Engineer: The target is a DUF5697 family protein from Flavonifractor plautii: MKTRAEIYGNEATDLLRIVTMYPGLCEHQLLCFYPGKEDTTKALLSHLERQGRIFQTDGGGYFLAGQTPKTDHALVRAVWVLLDF

The starting binder is a nanobody: QVQLVESGGGLVQAGGSLRLSCAASRSNVTILLVGWYRQAPGKQRELVADITIVGIPFYADSVKGRFTIARDNAKNTAYLQMNSLKPEDTAVYYCNAIINDGGIVNLWGQGTQVTVSS

A model of the two together, with the target as the first chain:
């Protein structure tokens, strides 16, 4: 039986994996992975930040805690191409 | 090519303990995020626990207080200590890791069976 906490844990982990795979995406870009679920996705980002698992730079990019906060501009451009498909 | 090497599964009586291991096959990589998922027959795969590169863990509510995840960065290995096992913990356990190996890759282990008998 899945509890509500288990459902949120899977969603938070999926978002954590996206932030880990694609360092430096901003909130708007991350929301594009979850169309129609903007409020939930914002809550998950805040949850991950409160846990100390991710952080957001002054530039708005999200990074896994412990990574150097350097945006890979080629990767960011590739993400925009992927999201247009 | 980097692979995940899993060990530690098996059959145990309820109340018993098992320790799972998940190691990167090469030492010159960095594990960014590693954890275990499990899948019982007829059920969807679910997160059990994971741990970030800075050692911050997360646990599913069903395993909190009974399971402990840890990592040894020098050995590129993660461990899942499973105590007070219940028949409900019976599943195939899969290690998942996101690894920096010159590029970021997402890897899954082959899975290990954990069976908890009454």
């Amino acid at each position: 039986m899945k509890t509500r906490a288990e459902i949120y844990g899977n969603e938070a982990t999926d978002l954590l994996r996206i932030v880990t795979m694609y360092p430096g995406l901003c909130e708007h870009q991350l929301l594009c992975f979850y169309p129609g679920k903007e409020d939930t996705t914002k809550a998950l980002l805040s949850h991950l930040e409160r846990q100390g698992r991710i952080f957001q730079t002054d530039g708005g990019g999200y990074f896994l805690a412990g990574q150097t906060p350097k945006t890979d501009h080629a990767l960011v451009r590739a993400v925009w191409v992927l999201l247009d498909f | 090519q980097v692979q995940l090497v899993e060990s530690g599964g098996g059959l145990v009586q309820a109340g018993g303990s098992l320790r799972l291991s998940c190691a990167a096959s090469r030492s010159n990589v960095t594990i960014l995020l590693v954890g275990w998922y499990r899948q019982a027959p007829g059920k969807q795969r679910e997160l059990v626990a994971d741990i970030t590169i800075v050692g911050i863990p997360f646990y599913a509510d069903s395993v909190k207080g009974r399971f402990t995840i840890a990592r040894d960065n020098a050995k590129n290995t993660a461990y899942l200590q499973m105590n007070s096992l219940k028949p409900e913990d019976t599943a195939v356990y899969y290690c998942n890791a996101i690894i920096n190996d010159g590029g970021i890759v997402n890897l899954w282990g082959q899975g290990t069976q954990v069976t908890v008998s009454s």

How does it sit?

Analyst: All structures and outcomes here are computed predictions, not measurements. Numbering is sequential along each chain, with no antibody scheme.

The binder's L32 and L33 in CDR1, and I98, I104 and N106 in CDR3, cover the target's helical L16, R17, T20 and M21 and nearby P23. Binder N96 hydrogen-bonds to target R17. In CDR2, D50 forms a salt bridge with target R53, while T52, V54 and I56 lie against target G52, R53, L64 and A65.

Engineer: The first round pairs D50S with F58L. D50 holds target R53, and F58 rests on target G9. Is the pair predicted to strengthen binding?

Analyst: No, predicted binding gets far weaker, and no reliable pose emerges. Losing the salt bridge is a plausible cause, but the two changes can't be separated.

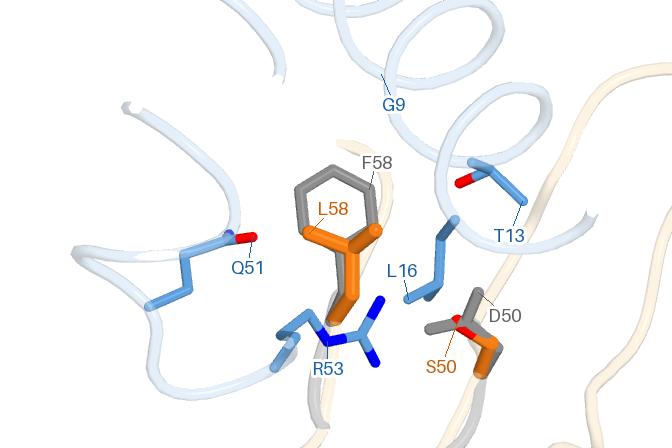
D50S and F58L overlaid on the parent's pose near target G9 and R53, with old side chains gray, new ones orange and target residues blue. These views use one predicted model apiece and draw its polar contacts as dashes; some don't hold up in repeat predictions, and the text doesn't count them.

Engineer: V54 touches target A65, while I56 touches target G52 and has a backbone hydrogen bond with R53. If I introduce V54A and I56V, does predicted binding go down?

Analyst: No, it goes up greatly, and this becomes the parent. A54 only grazes target A65 and G66, V56 keeps the backbone bond, and binder I53 now meets target L64. Smaller side chains may let CDR2 settle better, though neither change alone can take the credit.

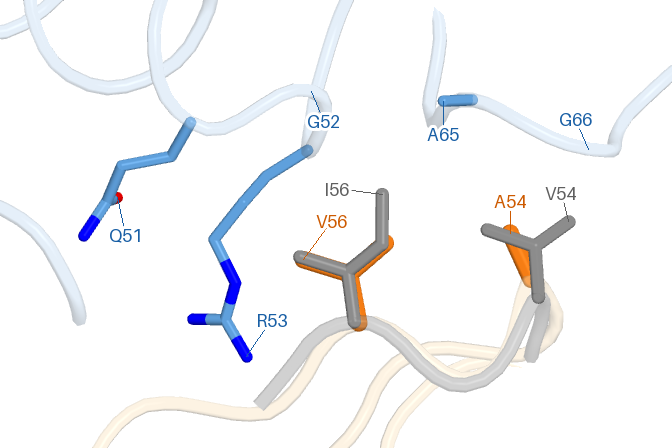
V54A and I56V beside target G52, R53, A65 and G66.

Engineer: I51 only brushes target R53. How would you classify the effect of I51F?

Analyst: Predicted binding is sharply decreased, with no dependable pose. So slight a contact doesn't explain that; perhaps the ring disturbs the nanobody's own packing beneath CDR2.

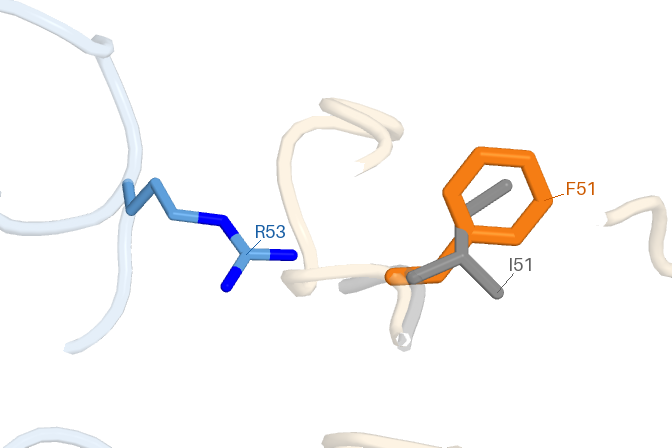
I51F overlaid on the parent's pose, with target R53.

Engineer: I53 lies against target L64 and G66, and I104 against target M21 and P23. Do I53S and I104P together strengthen the hold?

Analyst: No, modelled binding is much weaker, and the placement is uncertain. Serine gives up a hydrophobic surface and proline may distort CDR3, so either could be responsible.

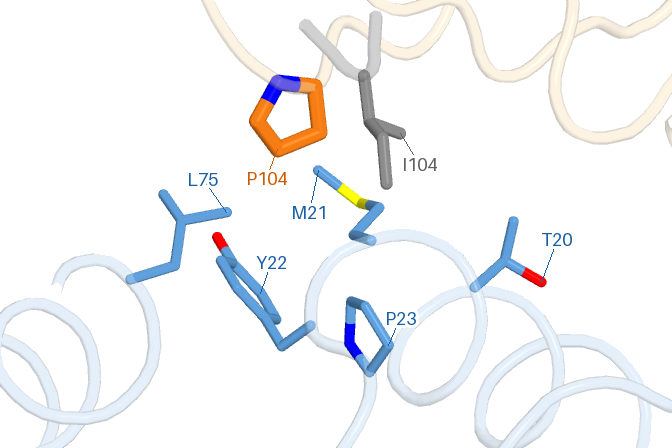
I104P near target M21 and P23.

Engineer: L32 contacts target T20 and Q67, and I51 skims target R53. With L32M and I51K, does binding drop?

Analyst: Yes, it is predicted to drop steeply, with no trustworthy pose. Lysine may put a charge into the binder's core, though methionine could contribute too.

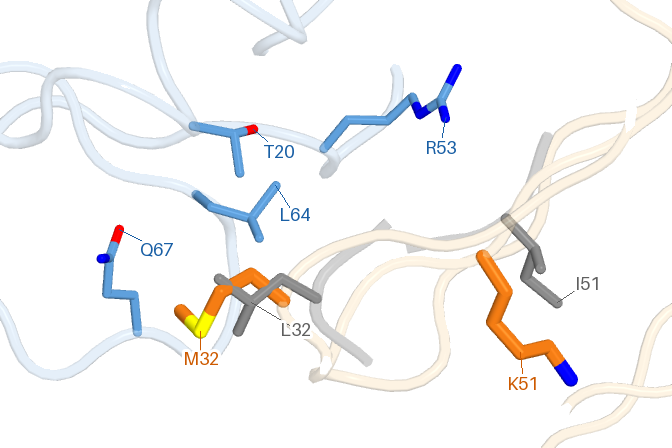
L32M and I51K with target T20, R53 and Q67.

Engineer: D50 has both a salt bridge and a backbone hydrogen bond with target R53. Is binding increased, decreased or unchanged by D50E?

Analyst: Decreased, in the prediction. E50 keeps the salt bridge and hydrogen-bonds to target T13, and binder F58 gains contact with target R53. But that arginine loses its backbone bonds with binder positions 50 and 56 and its packing with T52. The longer acid seems to disrupt this network despite carrying the same charge.

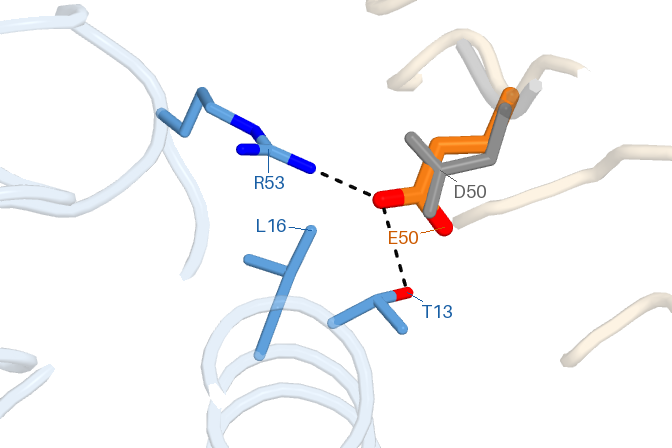
D50E with target T13, L16 and R53.

Engineer: Does L32F, replacing the leucine against target T20 and Q67, tighten the grip?

Analyst: No, computed binding is far weaker, without a convincing pose. The rigid ring may be too bulky for the space that leucine fills.

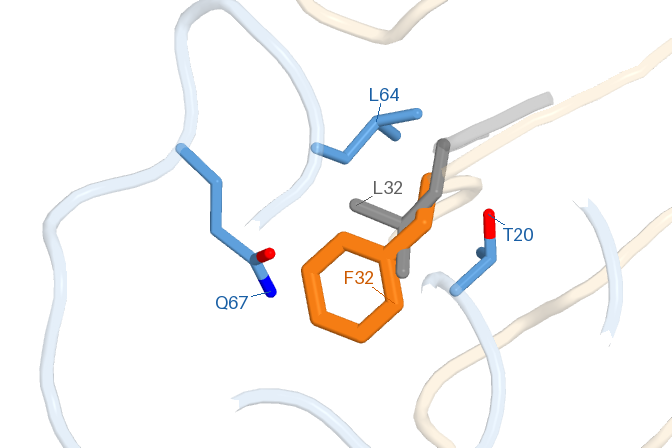
L32F near target T20, L64 and Q67.

Engineer: N106 leans on target M21. If I introduce N106M, does binding go down?

Analyst: Yes, predicted binding falls a long way. M106 makes only glancing contact with target R17 and M21. A short polar side chain may fit better here, but the contacts don't account for so large a loss.

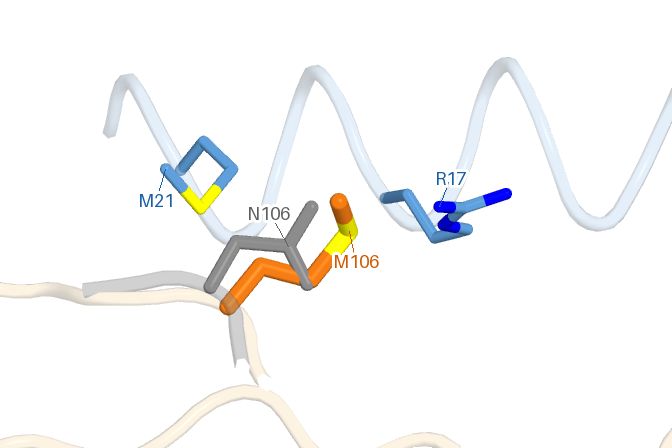
N106M beside target R17 and M21.

Engineer: L33 nestles against target L16 and R17. Classify the effect of L33M.

Analyst: Predicted binding is decreased. M33 touches the same residues, and binder D50 gains a hydrogen bond to target T13, but binder T52 loses its packing with target R53. Branched leucine may seat the helix better than flexible methionine.

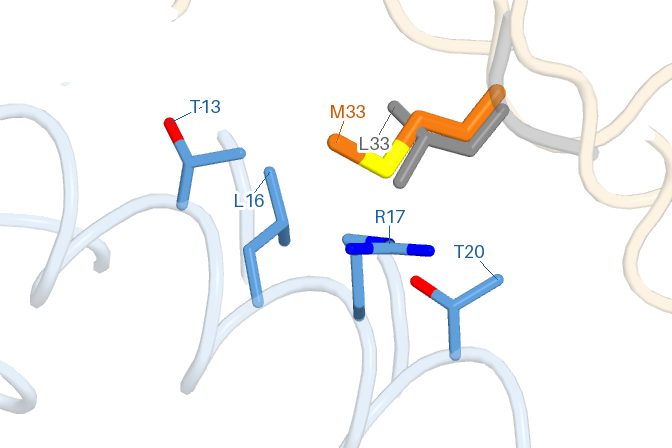
L33M with target T13, L16, R17 and T20.

Engineer: Back at N106, which touches target M21, does N106R strengthen binding?

Analyst: No, binding is expected to be far weaker, and no clear pose forms. Target R17 might repel arginine, but neutral methionine also fares badly, so length may be the shared problem.

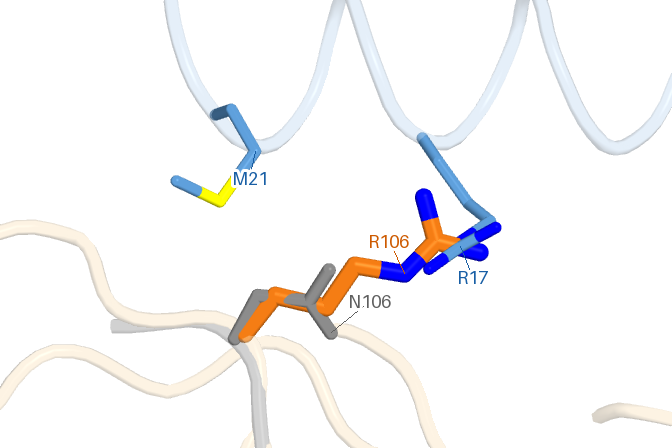
N106R overlaid on the parent's pose near target R17 and M21.

Engineer: If L32R replaces the leucine on target T20 and Q67, does binding fall?

Analyst: Yes, heavily in the prediction, leaving the pose unresolved. Both a charged and an aromatic replacement do poorly, which suggests that this spot favors leucine's size and shape.

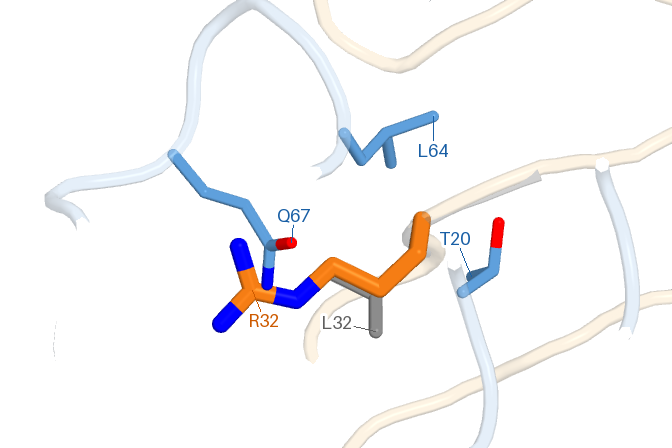
L32R overlaid on the parent's pose near target T20, L64 and Q67.

Engineer: T52 sits against target R53 and L64. Which way does T52N move binding?

Analyst: Modelled binding decreases. N52 trades that packing for a hydrogen bond to the backbone of target A65. Binder Q44 gains contacts with target K2 and N10, and binder F58 with target Q51. However, binder L33 and I53 lose their packing with target R17 and L64 respectively, and D50 loses its backbone bond. The peripheral gains apparently don't repay the central losses.

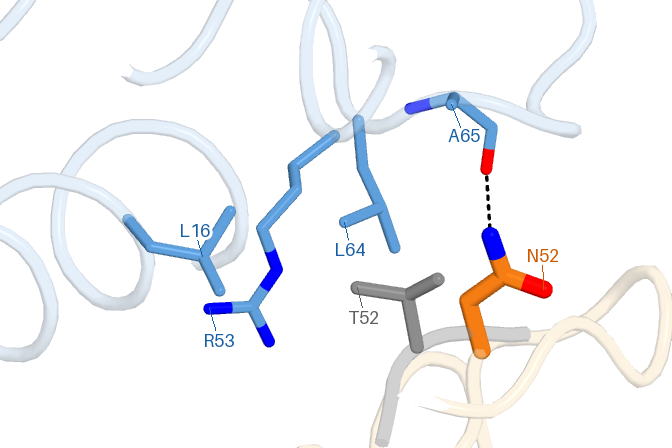
T52N among target R53, L64 and A65.

Engineer: L33 covers target L16 and R17, while I51 hardly reaches target R53. Do L33R and I51M improve the hold?

Analyst: No, predicted binding weakens greatly, with no credible pose. Arginine would bring a positive charge beside a hydrophobic residue and another arginine, a likely penalty, although I51M may share the blame.

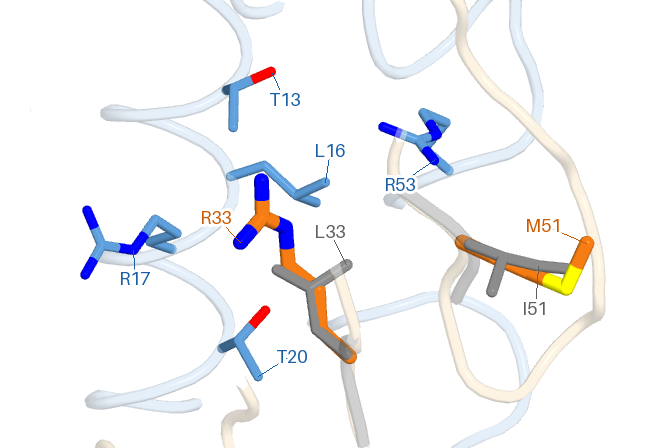
L33R and I51M overlaid on the parent's pose near target L16, R17 and R53.

Engineer: F58 rests on target G9. If I introduce F58D, does binding go down?

Analyst: No, predicted binding goes up, and this becomes the parent. D58 hydrogen-bonds to target Q51. That bond may be worth more than a ring laid over glycine, and the negative charge may suit nearby target R53.

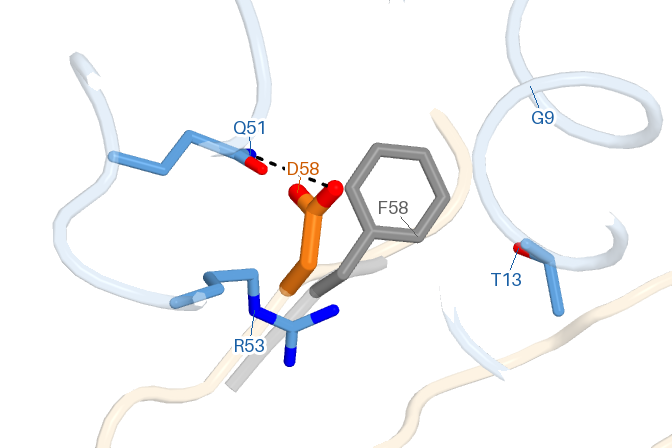
F58D with target G9, Q51 and R53.

Engineer: L33 meets target L16 and R17, and I98 spans target R17, T20 and M21. Classify L33V together with I98T.

Analyst: Computed binding is greatly decreased, and the binder sits differently. V33 now touches target A5 and Y8, while T98 touches target A5 and G9 and hydrogen-bonds to the A5 backbone. Shrinking the hydrophobic patch probably undermines the original pose, but neither change is isolated.

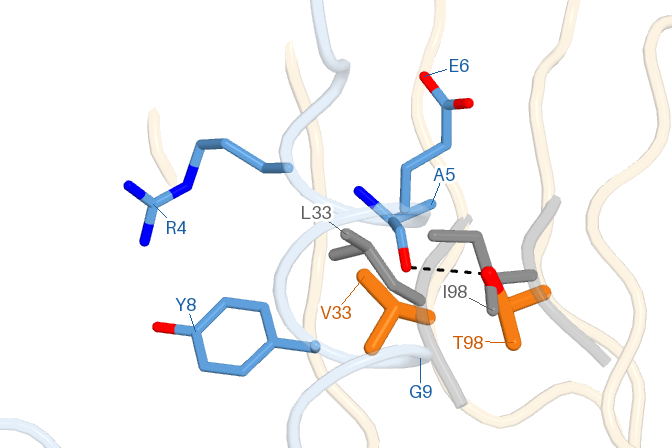
L33V and I98T near target A5, Y8 and G9, with the parent overlaid on the new pose.

Engineer: T52 contacts target R53 and L64. Does T52V strengthen binding?

Analyst: No, predicted binding stays roughly where it is, so the parent keeps threonine. V52 retains both contacts and adds target L16, while binder A54 gains packing and a backbone hydrogen bond with target A65, to no evident benefit. Valine resembles threonine in shape and asparagine doesn't, so branching probably matters more than the hydroxyl.

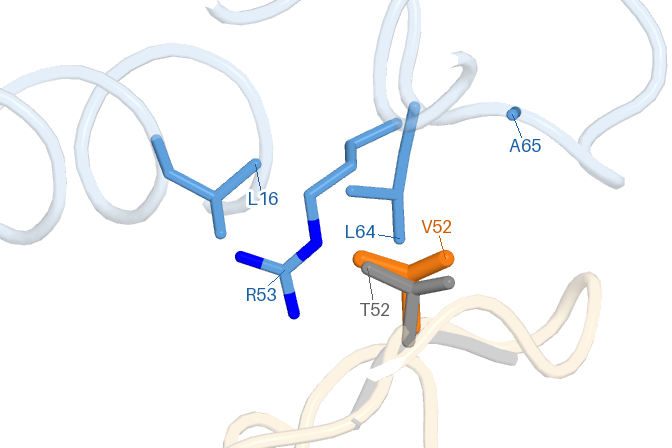
T52V among target L16, R53, L64 and A65.

Engineer: Which design comes out best overall?

Analyst: The one carrying V54A, I56V and F58D. Its interface is confidently modelled, and it is predicted to bind far better than the start: QVQLVESGGGLVQAGGSLRLSCAASRSNVTILLVGWYRQAPGKQRELVADITIAGVPDYADSVKGRFTIARDNAKNTAYLQMNSLKPEDTAVYYCNAIINDGGIVNLWGQGTQVTVSS

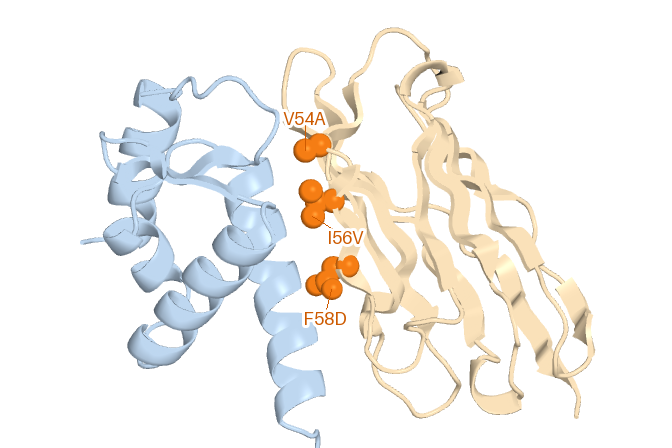
The final complex, with the target pale blue, the binder pale orange and the side chains from V54A, I56V and F58D as orange spheres.

Engineer: So what does this target want from a binder?

Analyst: The predictions favor two anchors. One is aliphatic cover for the target's L16 to P23 stretch, from binder L32, L33, I98 and I104, with N96 bonding to target R17 and a short N106 beside target M21. The other surrounds target R53: a short acid at binder position 50, a small branched residue at 52 and a backbone bond from 56, with I53 against target L64. Smaller side chains at 54 and 56 are favored as a pair, as is aspartate at 58 to reach target Q51.

They disfavor a ring or positive charge at binder position 32, methionine at 33, a longer acid at 50, a ring at 51, asparagine at 52 and long side chains at 106. The case for keeping I53, I98 and I104 is less direct, since it rests on their contacts and on paired changes.